The target is a COX assembly mitochondrial protein from fabids, possibly a single domain of it. The site is a mostly helical surface where leucine, valine and alanine side chains lie beside polar ones, and the binder is a nanobody (VHH).

Target sequence: MTLNGAVTRDGCGRLHQALSDCHRRIPAGPGRESTCRHLNQALAQCLVSQACPEEFEAVRTLCASGGTALKRSQCQQAQVSLAVCLSSHQEQQ

Starting nanobody: QVQLQESGGGLVQAGGSLRLSCAASGSFLRPNNVGWYRQAPGKQRELVAAISSSGSTDYANSVKGRFTISRDNAANTVYLQMNSLKPEDTAVYYCNVELRFRGVLLGQYWGQGTQVTVSS

Predicted structure:
Amino acid sequence: MTLNGAVTRDGCGRLHQALSDCHRRIPAGPGRESTCRHLNQALAQCLVSQACPEEFEAVRTLCASGGTALKRSQCQQAQVSLAVCLSSHQEQQ
Amino acid sequence: QVQLQESGGGLVQAGGSLRLSCAASGSFLRPNNVGWYRQAPGKQRELVAAISSSGSTDYANSVKGRFTISRDNAANTVYLQMNSLKPEDTAVYYCNVELRFRGVLLGQYWGQGTQVTVSS
């Protein structure tokens, strides 16, 4: 989840630069991954929401609660749908 | 959520062999990096072997020449063949999958682990 609550193409560019800068400051290894984790998550969410917006929104809403067995099943279905959508975009690259 | 299930662990005599399997439920991207990690009692989890989406492999020095990681895309499974086992190999072995999209890490997924015990 971004602090701005909005994701744009320009926002992904800024997040990409921020992650690159974080990686430049921190030597490769587990410390880099931990320190830069939040920027990586923000960029990942941005890219996913651009490629598969409906599927991303479904995951965000259905997987937000620790809820009932039905909610967990709906969350799992949404995650599968998102994975399928992302796979179609990744294979085209 | 992607769920990972390790299998193939157990009790084996020193010098013996085991083959661990890691299978994933649900659909997932073929180009995931997959690794086997292990954690002995009182020690930190350490990388044992990894296989990249391109098929490149990497091994910890302590297992090089004895362990082989492989991927069977038709069976949607990653294997760790462990030969010439030593008591020092005793640990819980975990499968880890990295899911990436356009080079950016989306997440890591871990199995529950399978116990490997090597008796002398």
């Amino acid at each position: 989840m971004t602090l701005n609550g909005a994701v744009t193409r320009d926002g992904c560019g800024r997040l990409h630069q921020a992650l690159s800068d974080c990686h430049r400051r921190i030597p490769a290894g587990p410390g880099r991954e931990s320190t830069c984790r939040h920027l990586n998550q923000a960029l990942a969410q941005c890219l996913v929401s651009q490629a598969c917006p409906e599927e991303f929104e479904a995951v965000r809403t259905l997987c937000a609660s620790g809820g009932t067995a039905l909610k967990r099943s709906q969350c799992q279905q949404a995650q599968v749908s998102l994975a399928v959508c992302l796979s179609s975009h990744q294979e085209q690259q | 959520q992607v769920q990972l299930q390790e299998s193939g662990g157990g009790l084996v005599q020193a010098g013996g062999s085991l083959r661990l399997s890691c299978a994933a439920s649900g659909s997932f991207l073929r180009p995931n990096n997959v690794g086997w990690y292990r954690q002995a009692p009182g020690k930190q989890r350490e990388l044992v072997a990894a296989i990249s989406s391109s098929g490149s492999t990497d091994y910890a020095n302590s297992v090089k020449g004895r362990f082989t990681i492989s991927r069977d895309n038709a069976a949607n499974t990653v294997y760790l063949q462990m030969n010439s086992l030593k008591p020092e190999d005793t640990a819980v072995y975990y499968c880890n999958v990295e899911l990436r999209f356009r080079g950016v890490l989306l997440g890591q997924y871990w199995g529950q682990g399978t116990q490997v015990t090597v008796s002398s």

All structures and outcomes here are model predictions rather than experimental results. Numbering is sequential along each chain, with no antibody scheme. Each variant is made from and compared with the incumbent, the best design so far. Residues belong to the nanobody unless marked as the target's.

## Variant 1: CDR1, CDR2 and CDR3

In p.Pro31Gly + p.Ser53Pro + p.Arg102Gly, the original Pro31 grazes target Gln90, Arg102 grazes target His89 and Gln90, and Ser53 has no stable contact. Predicted binding is reduced. The model finds no reliable pose, perhaps because two new glycines loosen the loops.

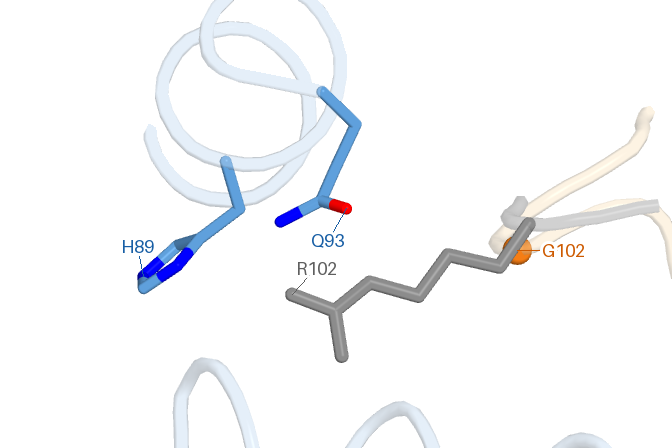
The change p.Arg102Gly near target His89 and Gln93, with the old side chain gray, the new one orange and target residues blue. In every panel, a dashed line is a polar contact in that particular model; only those that persist from model to model count as bonds in the text.

## Variant 2: positions 27, 104 and 105

Before p.Ser27Arg + p.Val104Thr + p.Leu105Tyr, Ser27 brushes target Ala83 and Val84, Val104 rests against target Leu43, Ala44 and Leu47, and the Leu105 backbone hydrogen-bonds to target Asn40. Predicted affinity is lower. Placement is uncertain, but threonine's hydroxyl may suit that nonpolar patch poorly.

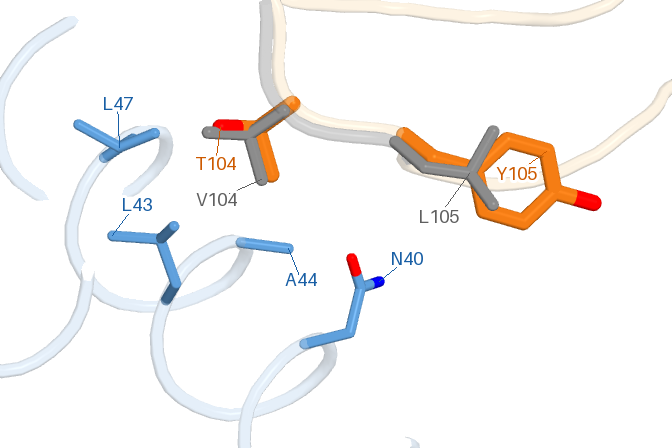
The changes p.Val104Thr + p.Leu105Tyr beside target Asn40, Leu43, Ala44 and Leu47.

## Variant 3: positions 28, 29 and 105

The set p.Phe28Pro + p.Leu29Thr + p.Leu105Phe replaces a phenylalanine without steady contacts, a leucine lying against target Leu86, Ser87 and Gln90, and the backbone partner of target Asn40. Predicted binding is improved, and this becomes the incumbent.

In a shifted pose, Pro28 skims target Leu82, Ala83 and Leu86, and Thr29 skims the last of these. Phe105 keeps the backbone bond and also leans on target Asn40. Phe101 gains target Val48, while Arg102 hydrogen-bonds to the backbone of target His89 and, through its own backbone, to target Gln90. The benefit may come from this overall reseating.

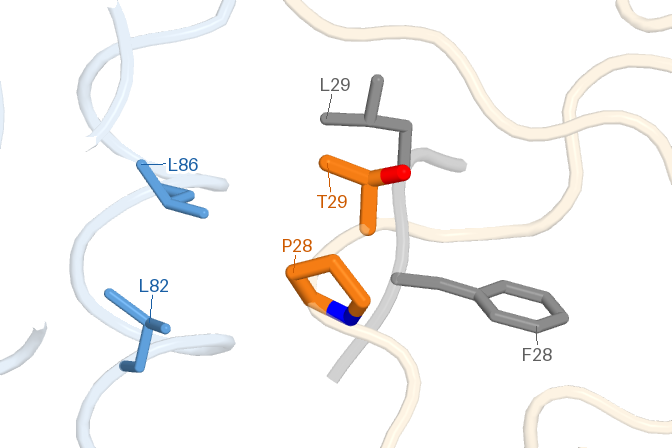
The changes p.Phe28Pro + p.Leu29Thr with target Leu82 and Leu86.

## Variant 4: positions 101 and 104

With p.Phe101Met + p.Val104Ile, two nonpolar CDR3 residues change. Phe101 sits against target Leu47, Val48, Ala51, Leu86, His89 and Gln90, and Val104 against target Leu43, Ala44 and Leu47. Predicted affinity is much lower, and no credible pose emerges. Both replacements are hydrophobic, which suggests that shape matters too.

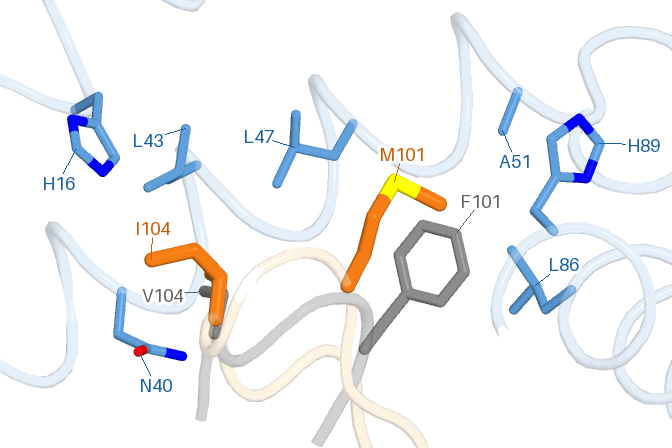
The changes p.Phe101Met + p.Val104Ile among target Leu43, Leu47, Ala51, Leu86 and His89.

## Variant 5: positions 26, 103 and 105

In p.Gly26Ser + p.Gly103Arg + p.Phe105His, the outgoing Gly26 just reaches target Gln79, Gly103 has no regular partner, and Phe105 engages target Asn40. By the model, the variant is far less likely to bind. It has no dependable pose; possibly the CDR3 loop needs glycine's flexibility at 103.

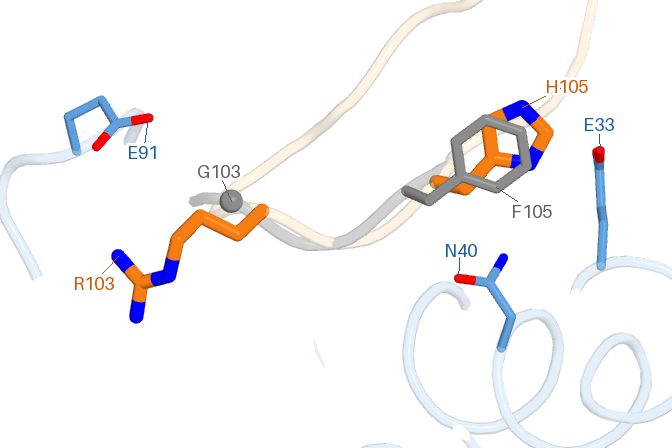
The changes p.Gly103Arg + p.Phe105His near target Glu33, Asn40 and Glu91.

## Variant 6: positions 26, 30 and 103

Of the residues replaced in p.Gly26Tyr + p.Arg30His + p.Gly103Leu, only Gly26 meets the target, faintly, at its Gln79. The set is predicted to be strongly deleterious. The complex is unresolved, and losing Gly103 is again a possible, untested cause.

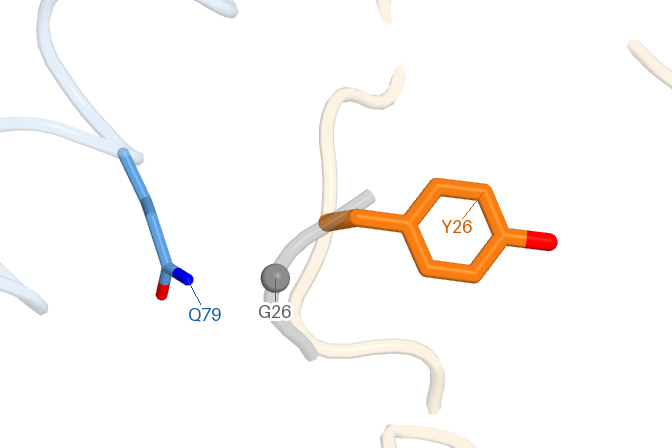
The change p.Gly26Tyr beside target Gln79.

## Variant 7: positions 26, 33 and 105

Ahead of p.Gly26Trp + p.Asn33Phe + p.Phe105Leu, Gly26 grazes target Gln79, Asn33 lacks a lasting contact, and Phe105 lies against target Asn40. Predicted affinity is higher, and all three changes carry forward.

Trp26 covers target Gln79 and hydrogen-bonds to its backbone, so the broad indole ring plausibly helps. Phe33 finds no partner. The restored Leu105 gives up packing against target Asn40 but keeps the backbone bond.

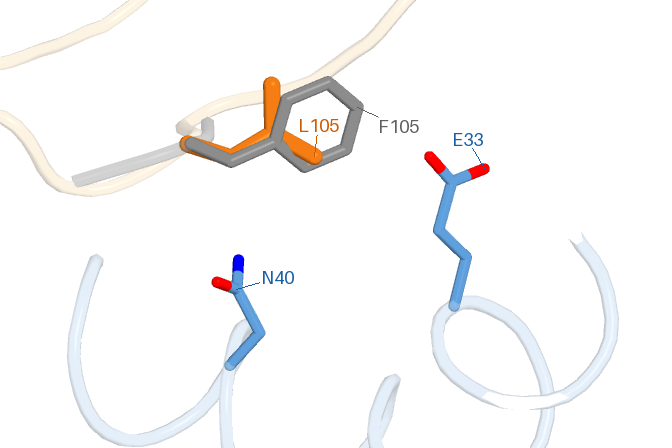
The change p.Phe105Leu with target Glu33 and Asn40.

## Variant 8: positions 99 and 108

The pair p.Leu99Tyr + p.Gln108Ser replaces a leucine with no stable contact and a glutamine that brushes target Glu33. It is predicted to be beneficial and joins the incumbent.

Neither new residue holds the target, so the effect may be indirect. Trp26, Pro28 and Thr29 gain packing against target Gln76, Gln79 and Ala83, respectively. Meanwhile Trp26 loses its hydrogen bond, Thr29 leaves target Leu86, and Phe101 leaves target Val48.

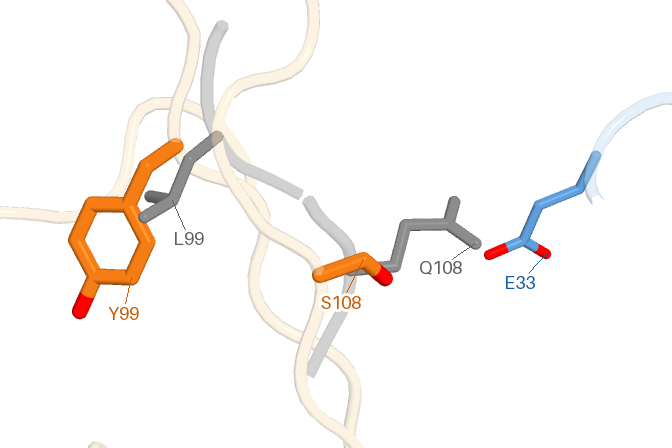
The changes p.Leu99Tyr + p.Gln108Ser with target Glu33.

## Variant 9: positions 32, 101 and 102

Before p.Asn32His + p.Phe101Trp + p.Arg102Ile, Asn32 skims target Gln90, Phe101 nestles among target Leu47, Ala51, Leu86, His89 and Gln90, and Arg102 bonds to the target His89 backbone. Predicted binding is sharply reduced, with no trustworthy pose. Tryptophan may be too bulky here, and isoleucine's side chain cannot hydrogen-bond.

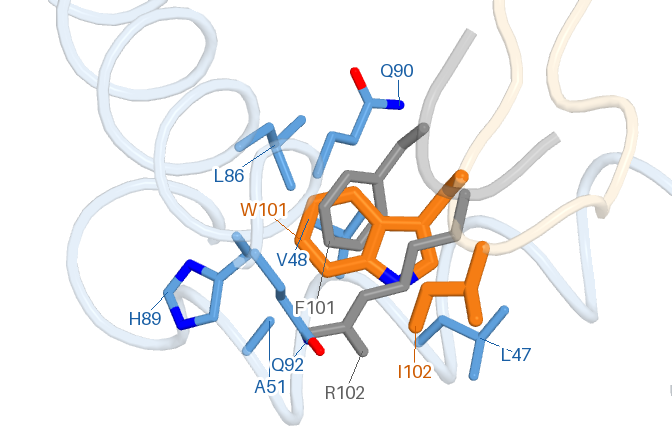
The changes p.Phe101Trp + p.Arg102Ile among target Leu47, Ala51, Leu86, His89 and Gln90.

## Variant 10: positions 28, 29 and 32

In p.Pro28Lys + p.Thr29Ser + p.Asn32His, the outgoing Pro28 rests on target Gln79 and Val80, Thr29 rests on target Ala83, and Asn32 grazes target Gln90. Predicted affinity is far lower. The model cannot place this variant reliably, perhaps because CDR1 loses proline's rigidity and threonine's methyl group.

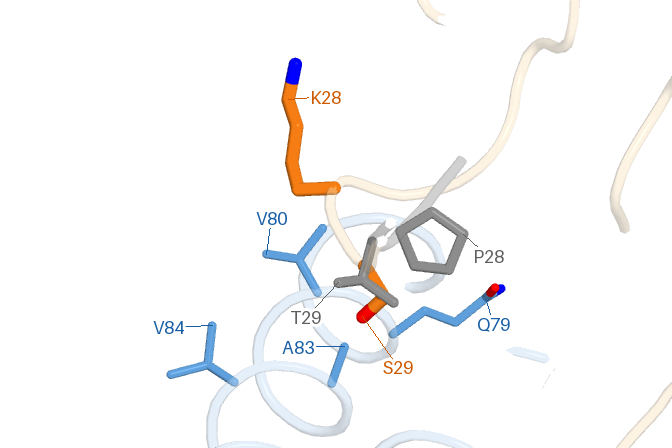
The changes p.Pro28Lys + p.Thr29Ser beside target Gln79, Val80, Ala83 and Val84.

## Variant 11: positions 28, 102 and 105

The set p.Pro28Ser + p.Arg102Glu + p.Leu105Ala alters the proline on target Gln79 and Val80 and the hydrogen-bond partners of target His89 and Asn40. The model rates binding much less likely and settles on no pose. One possible reason is that glutamate, unlike arginine, cannot donate a side-chain hydrogen bond to a backbone carbonyl.

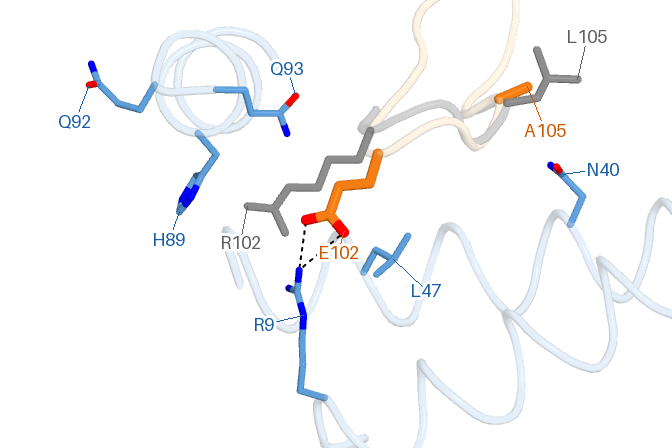
The changes p.Arg102Glu + p.Leu105Ala near target Asn40, Leu47 and His89.

## Variant 12: positions 32, 102 and 105

With p.Asn32Asp + p.Arg102Gln + p.Leu105Tyr, the contacts involved are a light touch on target Gln90 and the bonds to target His89 and Asn40. Predicted binding is greatly reduced. No clear pose forms; glutamine can donate hydrogen bonds but may lack the reach or charge that arginine supplies.

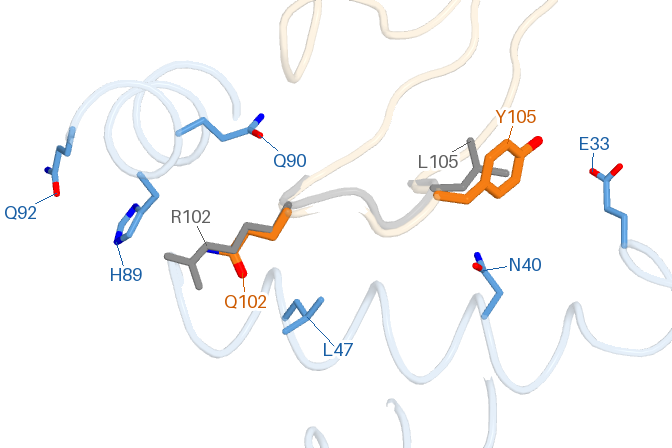
The changes p.Arg102Gln + p.Leu105Tyr near target Asn40, His89 and Gln90.

## Variant 13: positions 26, 28 and 29

The residues replaced in p.Trp26Gly + p.Pro28Ile + p.Thr29Leu together cover target Gln76, Gln79, Val80 and Ala83. Predicted affinity is much lower.

Gly26 makes no steady contact, Ile28 meets target Val84, and Leu29 meets target Ala83 and Ser87. In CDR3, Leu106 loses target Ala44. Contacts farther along the helix apparently do not make up for those lost.

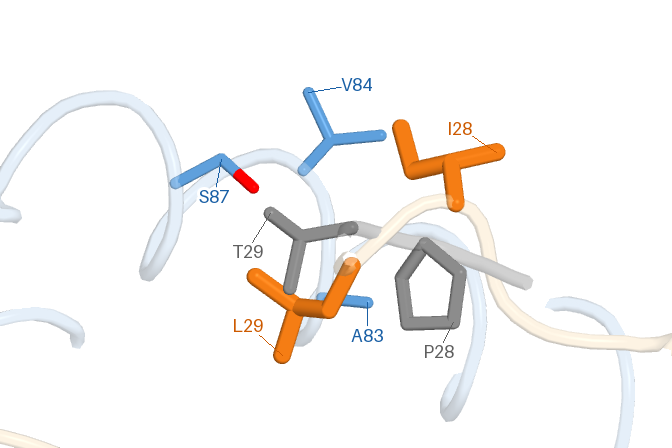
The changes p.Pro28Ile + p.Thr29Leu with target Ala83, Val84 and Ser87.

## Variant 14: positions 30, 32 and 52

In p.Arg30Ile + p.Asn32Gln + p.Ser52Thr, the old Asn32 brushes target Gln90, while Arg30 and Ser52 have no regular partners. Predicted binding is improved, making this the incumbent. None of the new residues steadily touches the target, so contacts do not explain the gain.

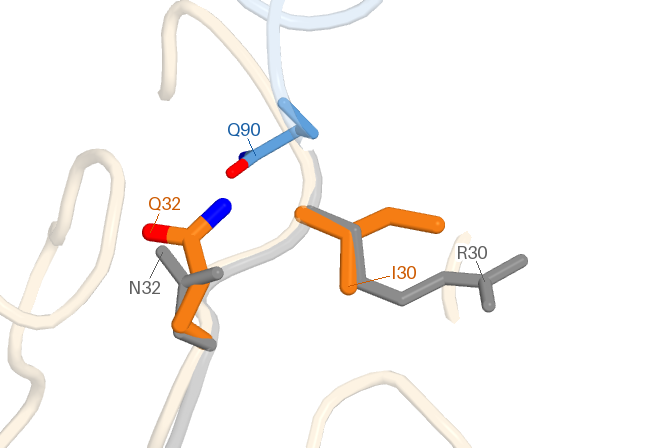
The changes p.Arg30Ile + p.Asn32Gln with target Gln90.

## Variant 15: positions 28, 102 and 105

Before p.Pro28Ile + p.Arg102Tyr + p.Leu105Val, Pro28 lies on target Gln79 and Val80, Arg102 bonds to target His89, and Leu105 to target Asn40. The combination is predicted to be highly deleterious. Without a reliable pose the cause is unclear, though it removes the same three residues as variant 11.

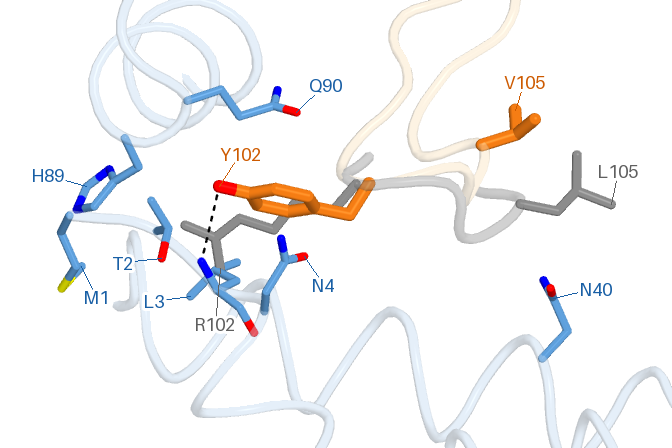
The changes p.Arg102Tyr + p.Leu105Val near target Asn40, His89 and Gln90.

## Variant 16: positions 29, 101 and 105

The set p.Thr29Ala + p.Phe101Ser + p.Leu105Val replaces the threonine on target Ala83, the ring spanning target Leu47 and Leu86, and the partner of target Asn40. By the model, it is far less likely to bind.

The pose moves. Ser101 only grazes target His89 and Glu91, and Val105 brushes target Ala44 without the backbone bond. Ala29 meets target Ser87, Trp26 moves to target Ala83, and Val2 settles on target Gln79 and Val80 as Pro28 leaves the former. Losing the phenyl ring probably removes a hydrophobic anchor.

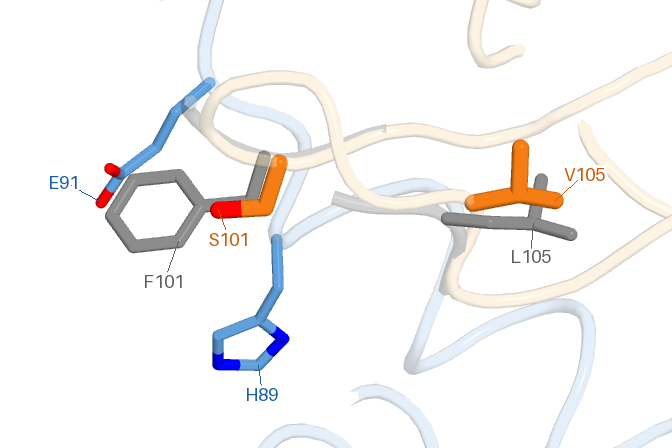
The changes p.Phe101Ser + p.Leu105Val with target His89 and Glu91.

## Variant 17: positions 100, 101 and 106

In p.Arg100Lys + p.Phe101Pro + p.Leu106Asn, the outgoing Arg100 has no stable contact, Phe101 spans target Leu47 and Leu86, and Leu106 covers target Ala44 and Val48. Predicted affinity is far lower, and no convincing pose appears. Proline and the polar asparagine likely cover this nonpolar surface poorly.

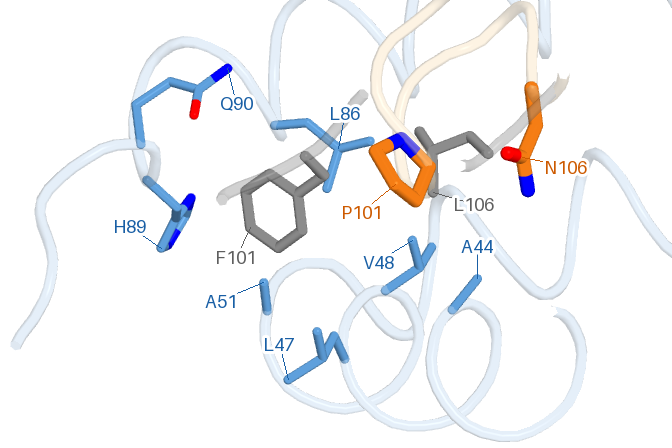
The changes p.Phe101Pro + p.Leu106Asn among target Ala44, Leu47, Val48 and Leu86.

## The best design and what the target favors

Variant 14 is the best overall, carrying the changes from variants 3, 7, 8 and 14, with position 105 back at leucine. Its predicted binding is greatly improved over the start, although the modelled interface is only moderately confident.

Final nanobody: QVQLQESGGGLVQAGGSLRLSCAASWSPTIPQFVGWYRQAPGKQRELVAAITSSGSTDYANSVKGRFTISRDNAANTVYLQMNSLKPEDTAVYYCNVEYRFRGVLLGSYWGQGTQVTVSS

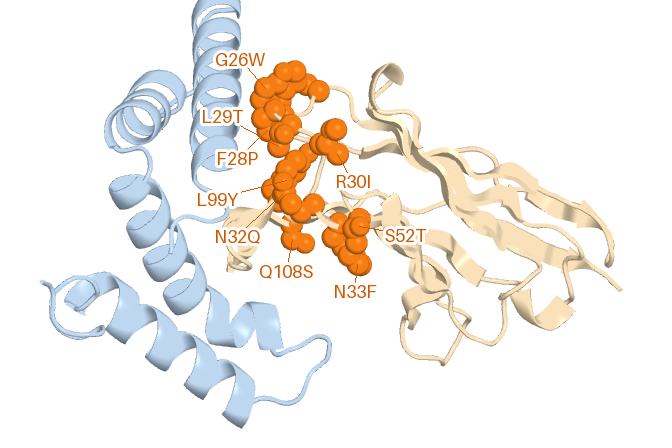
The final complex, with the target pale blue, the nanobody pale orange and side chains that differ from the start as orange spheres.

No change is tested alone, so preferences at single positions are inferences. The predictions favor a hydrophobic CDR3, with Phe101 between target Leu47, Ala51, Leu86, His89 and Gln90, and Val104 and Leu106 over target Leu43, Ala44, Leu47 and Val48. Around this core, Arg102 bonds to the target His89 backbone and framework Gln1 to target Gln79. Position 105 bonds through its backbone to target Asn40, as either leucine or phenylalanine.

In CDR1, they favor a large aromatic Trp26, a rigid Pro28 and a compact Thr29 along target Gln76 to Ala83. They disfavor every tested combination that replaces Phe101, Arg102, Gly103, Val104, Leu106 or the installed Pro28, even where the replacements are chemically similar.